The starting design is an 84-residue minibinder that lays two helices against a helix and neighbouring loop of its target, a BolA-like protein. All structures and changes in binding described here are computed, and none has been measured.

Target sequence: MSEPNVGRTAPAFAPTAAELEAALRDALAPQSLHVSDDSHQHAGHAGAREGGHYSVHLVSERFDGLSRLARHRLVYDAVASWMPRGIHALALTTLTPTEAARSTP

Starting binder sequence: NSQEEREEEARNALFYLLSLLEELVNDYVLSPEDEEELDELLDKAEEAYYKYSKNYEEFKKRQKETKKLIKKLKKRLKKKAKAQ

Modelled complex:
């Protein structure tokens, strides 16, 4: 069973990848979701961490008909409680299933 | 402390810029060219937040630049709405 992110070195107010995934699944019901928590990749790096670094690849039918701005707002709303100080960097890819399928032959 | 304050300020600035962009979408009819420009401004706002939140002076410069560009787009959209 699972290789969870072992031990967070980010501040306690930063979300875990699992907490982000849960919030995003609840808000957007994605067909595909991948969250990368880059904060835990800093082996032995203490001191300089001020919040979490995340990449999110999210495919949801709920993005259909929405501009990128509207899609990103939905994501930011879903994670808003962490945005003041828990999330330092958040790189977003927000696609509909149709858009995601076009990247495959 | 002061780094936390700068990060919180950067997040607030991002959300403020997003709200300005959302006003444009809500208040005006956007051509495909306007939508492309809006997406570019969204990219600039997010880039300022993501890349420069730890470099406060560069962040402030880029946030102000992006805000000016959003206001320029708004001015153009107002003109188009008057001209029909």

At one end of the interface, the binder's L21, L38 and L42 surround target L69, flanked by salt bridges from binder E22 to target R73 and from binder D43 to target R68. In the middle, binder F15 rests on target Y76 and M83, while binder E46 hydrogen-bonds to target H72 and Y76. At the other end, the binder's E7, R11 and Y49 meet the target loop spanning M83 to H88. Each step mutates the parent sequence, meaning the best binder so far.

In the first step, what E22→R does to predicted binding is weaken it greatly. The glutamate, on the first helix, lies against target L69 and pairs with R73; with arginine, no reliable pose emerges. Setting one positive charge against another is the likely cause, and the mutation is discarded.

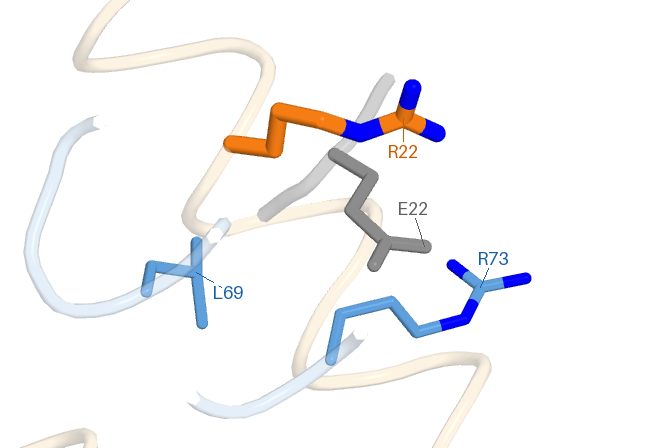
E22→R beside target L69 and R73, with the old side chain in gray, the new in orange and target residues in blue. Here and below, any dashes link polar atoms that lie close in one sampled model; some don't hold up in repeat predictions, and the text doesn't count them.

Predicted binding with D39→R worsens sharply. The aspartate, on the second helix, only grazes target R68, yet the mutant cannot be placed with confidence. Repulsion between the two arginines could explain why so marginal a position matters, and D39 stays.

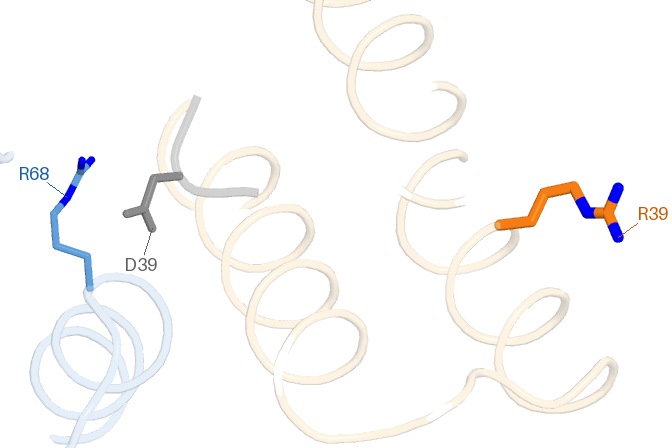
D39→R near target R68, with the variant overlaid on the parent's pose.

Engineered into the parent sequence, E8→D/L14→F tightens modelled binding. On the first helix, E8 merely brushes target P84, whereas D8 forms a salt bridge with R85. L14 scarcely reaches target Y76, but the larger phenylalanine ring settles on both Y76 and M83. Binder E4 and E7 also gain contacts with the loop, although Y49 loses its hydrogen bond to the backbone of target I87. Either mutation could account for the gain, and both are carried forward.

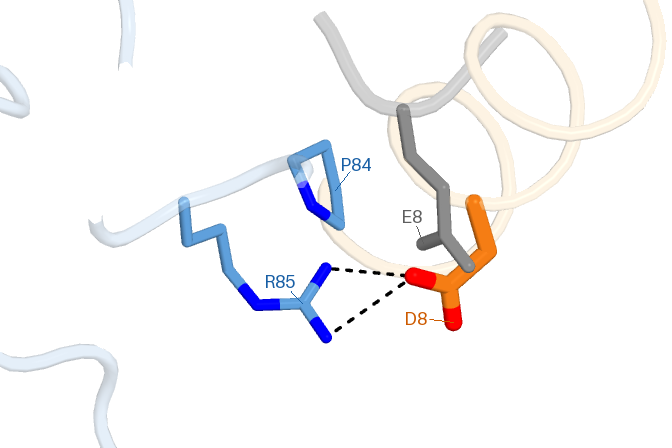
E8→D with target P84 and R85.

The next step, F15→N/L38→F, greatly lowers predicted affinity. In the parent, F15 covers target Y76 and M83, and L38, on the second helix, touches L69; the mutant has no dependable pose. Polar asparagine may leave a hydrophobic patch uncovered, or phenylalanine may crowd L69. Neither mutation is kept.

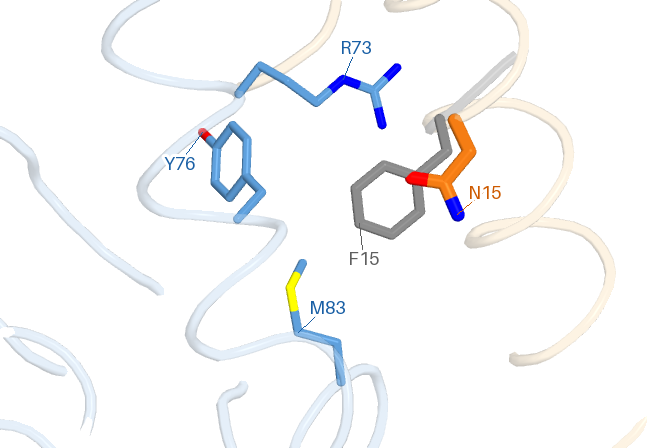
F15→N with target R73, Y76 and M83, the variant overlaid on the parent's pose.

The predicted effect of E7→A/E46→P is to weaken binding severely. Alanine gives up E7's salt bridge with target R85 and hardly reaches P84, and binder E4 and D8 let go of R85 too. Proline removes E46's hydrogen bonds to target H72 and Y76 and may distort the second helix. The two effects cannot be separated here, and the parent stands.

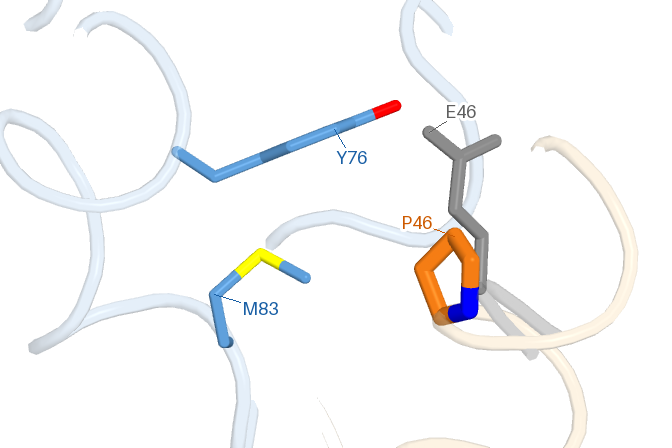
E46→P with target Y76 and M83, the parent overlaid on the new pose.

Computed binding with E46→D falls steeply. Aspartate keeps the charge and the hydrogen bond to target H72, but loses the bond to Y76. The binder shifts, gaining contacts with target H88 and L69 while losing others with P84 and R85. Glutamate's extra methylene appears necessary to span both rings, so E46 is retained.

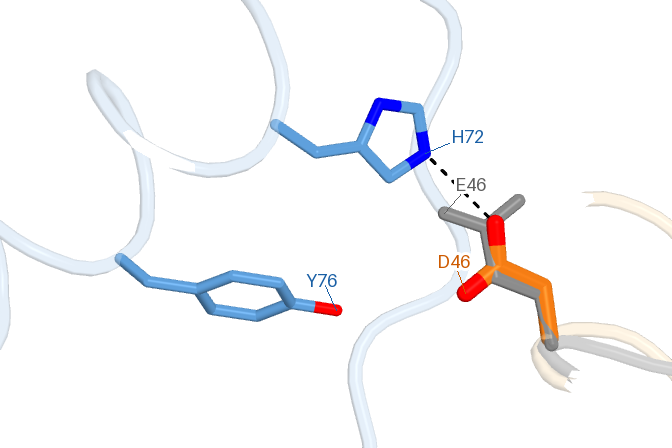
E46→D with target H72 and Y76, the parent overlaid on the new pose.

Introduced into the parent sequence, D8→K loosens predicted binding. The salt bridge to target R85 disappears, lysine finds no lasting partner, and binder E4 and E7 lose loop contacts. A positive charge seems ill suited beside R85, and the mutation is dropped.

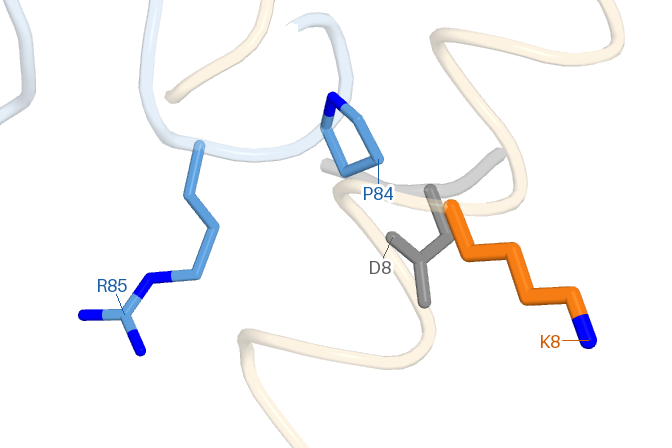
D8→K with target P84 and R85.

For Y50→E/K54→E, the prediction is improved affinity. On the second helix, Y50 hydrogen-bonds to target Y76 and lies against Y76, A89 and L90, of which E50 keeps only A89. K54 touches target H88, while E54 has no stable contact. Elsewhere, binder F15 reaches target R73, D39 pairs with target R68 and E46 settles against target Y76, although D8 loses its bridge to R85. The local contacts do not explain the gain; added negative charge may suit this arginine-rich surface. Both mutations enter the parent sequence.

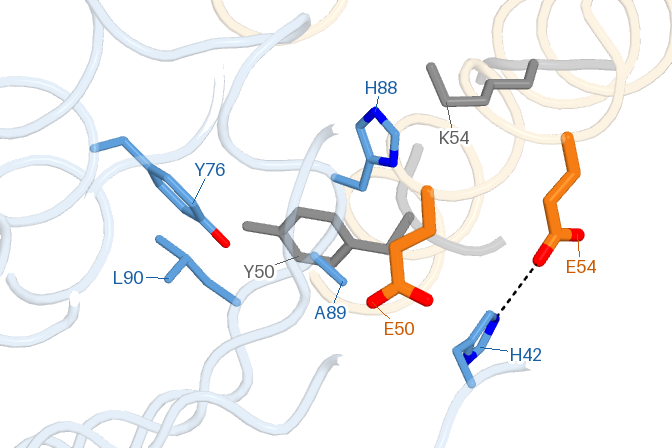
Y50→E/K54→E with target H42, Y76, H88, A89 and L90.

What R11→V does to modelled binding is weaken it. The arginine, on the first helix, rests on target M83 and hydrogen-bonds to its backbone. Valine touches both M83 and P84, but its side chain cannot make that bond, which probably matters more than the extra packing. R11 remains.

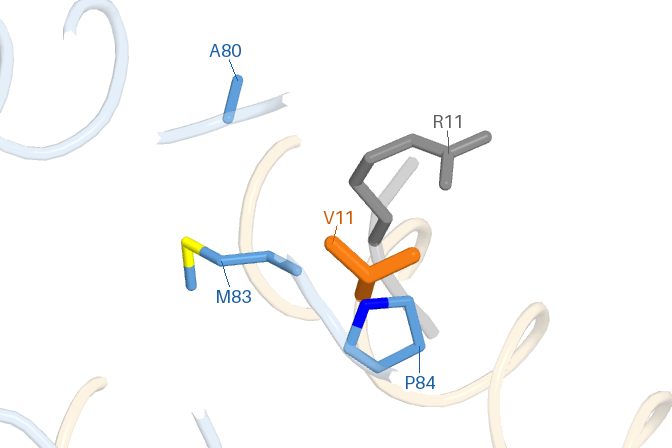
R11→V with target A80, M83 and P84.

Predicted binding with E46→P alone worsens. Both hydrogen bonds, to target H72 and Y76, vanish, and proline only skims Y76. Binder S53 leaves target H88, while Y52 gains a bond to the backbone of target P84. The mutation is rejected, and the result again suggests that glutamate's two bonds matter. The penalty is milder than for E7→A/E46→P, but the parent has changed, so the difference cannot be assigned to E7→A.

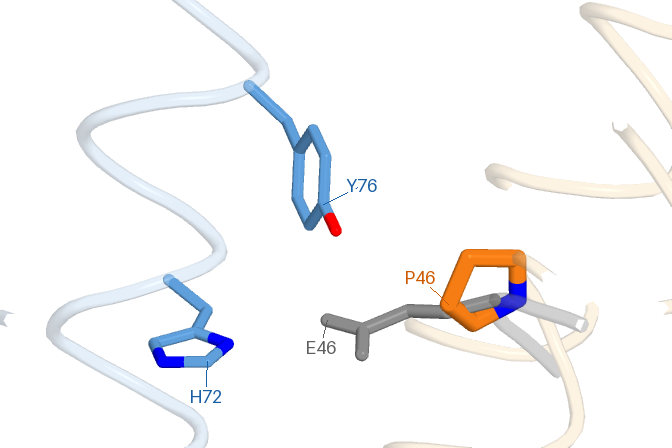
E46→P with target H72 and Y76.

Built into the parent sequence, R11→L/F14→W greatly loosens computed binding. No trustworthy pose is found. Leucine cannot reproduce R11's bond to the backbone of target M83, and tryptophan may be too bulky for the place F14 occupies against Y76 and M83. The pair is set aside.

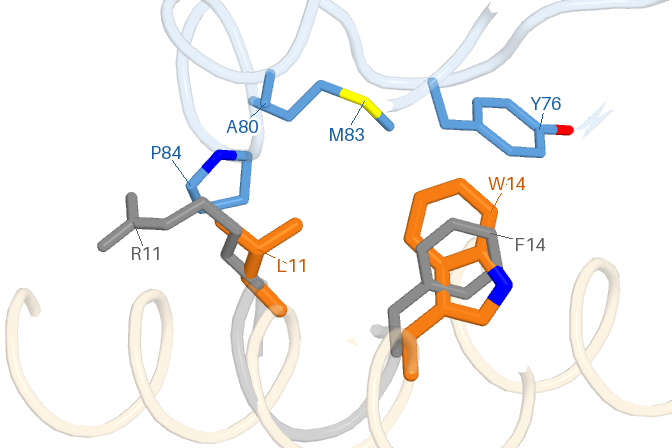
R11→L/F14→W with target Y76, A80, M83 and P84.

The mutation Y52→F raises predicted affinity. On the second helix, either ring lies against target P84, and the only other change is that binder L18 loses its packing against target Y76. These contacts offer no clear explanation, although a ring without a hydroxyl may be easier to bury beside proline. F52 is carried forward.

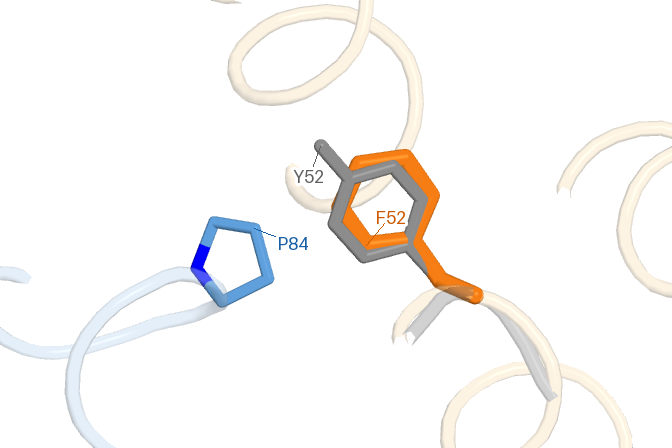
Y52→F with target P84.

The expected effect of F14→A/F15→V is far weaker binding. Both rings sit on target Y76 and M83, with F15 also reaching R73 and A80, and without them the binder's placement becomes uncertain. The replacements are still nonpolar, which suggests that this patch needs bulk as well as hydrophobicity. Both phenylalanines stay.

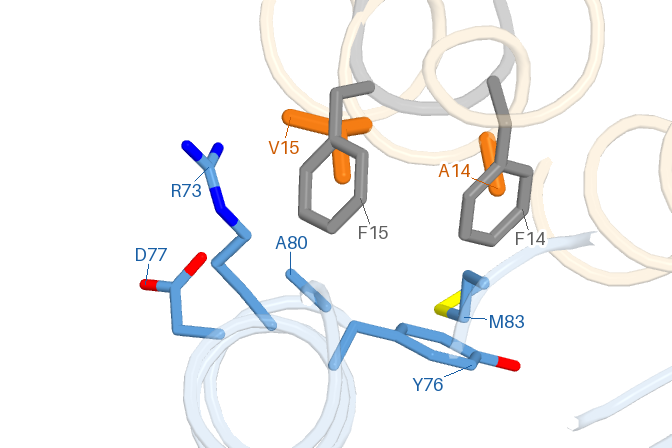
F14→A/F15→V with target R73, Y76, D77, A80 and M83, the variant overlaid on the parent's pose.

Modelled binding with L21→Y deteriorates sharply. Tyrosine preserves this first-helix contact with target L69, and binder L18 regains Y76. However, R11 loses its bond to target M83, F15 leaves target A80, and E22 leaves L69. The larger ring plausibly nudges the helix out of place, and leucine is kept.

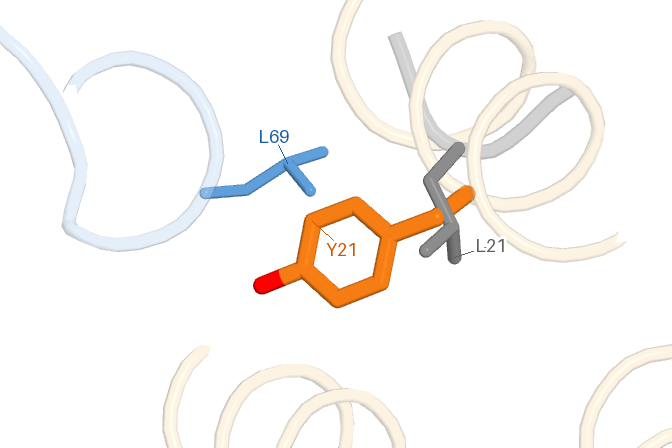
L21→Y with target L69.

Placed in the parent sequence, E7→A/L18→Q severely loosens predicted binding. E7 lies on target P84 and R85, while L18, further along the first helix, lightly touches L69, R73 and Y76; the mutant yields no convincing pose. Lost loop contact or a polar amide at the hydrophobic edge could be responsible, and neither mutation is adopted.

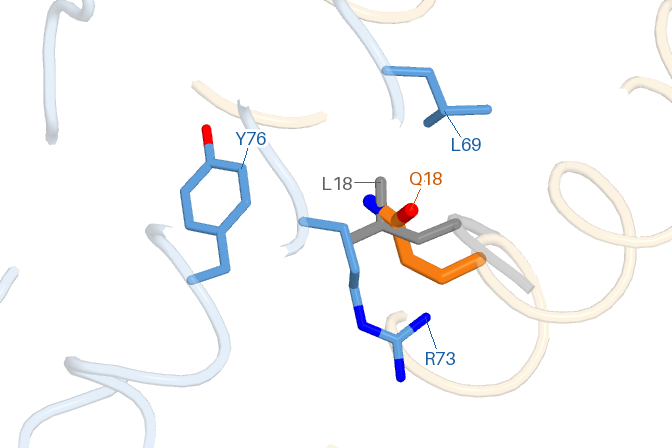
L18→Q with target L69, R73 and Y76, the variant overlaid on the parent's pose.

For E7→Y/E22→F, computed affinity is much lower. Y7 keeps target P84 but loses R85, and F22 lies against target L69, A70 and R73 without the salt bridge. Binder R11 gains target P84, but F15 leaves R73 and Y49 leaves I87. As with E22→R, losing the acid opposite R73 is a plausible cause, though Y7 may contribute. The parent is unchanged.

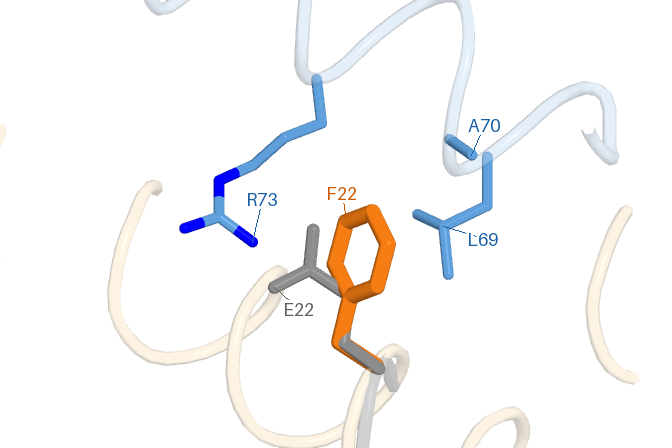
E22→F with target L69, A70 and R73.

The best design overall therefore carries E8→D/L14→F/Y50→E/Y52→F/K54→E. It is predicted to bind far better than the starting design, and its interface is modelled with confidence.

Final binder sequence: NSQEEREDEARNAFFYLLSLLEELVNDYVLSPEDEEELDELLDKAEEAYEKFSENYEEFKKRQKETKKLIKKLKKRLKKKAKAQ

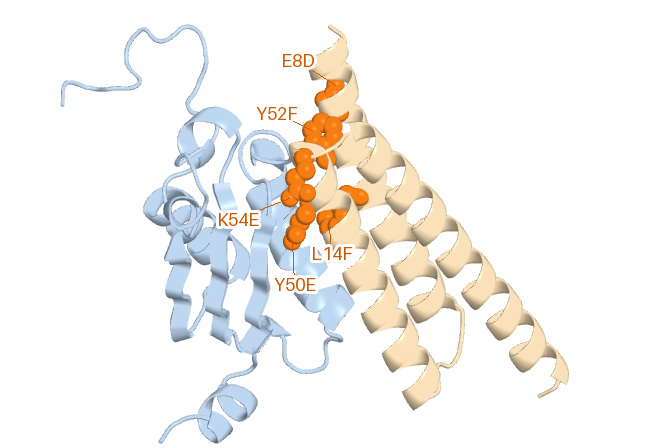
The final complex, with the target in pale blue, the binder in pale orange and side chains that differ from the start as orange spheres.

Against this target, the predictions favor a closely fitted hydrophobic centre bordered by acids. Phenylalanines at binder positions 14 and 15 cover target Y76 and M83, leucines at 21, 38 and 42 enclose target L69, and a full-length glutamate at 46 links target H72 and Y76. Binder E22 faces target R73, and D39 and D43 face target R68. The target loop is held by the backbone hydrogen bonds it receives from R11 and Y49, and by packing from E7 and F52. Acids at binder positions 8, 50 and 54 accompany predicted gains, though none is introduced alone. The predictions disfavor positive charges opposite the target's arginines, aspartate or proline at 46, aliphatic residues at 11 and tyrosine at 21. On the less direct evidence of paired mutations, they also disfavor shrinking the central rings or adding bulk at 14 and 38 beyond phenylalanine and leucine, respectively.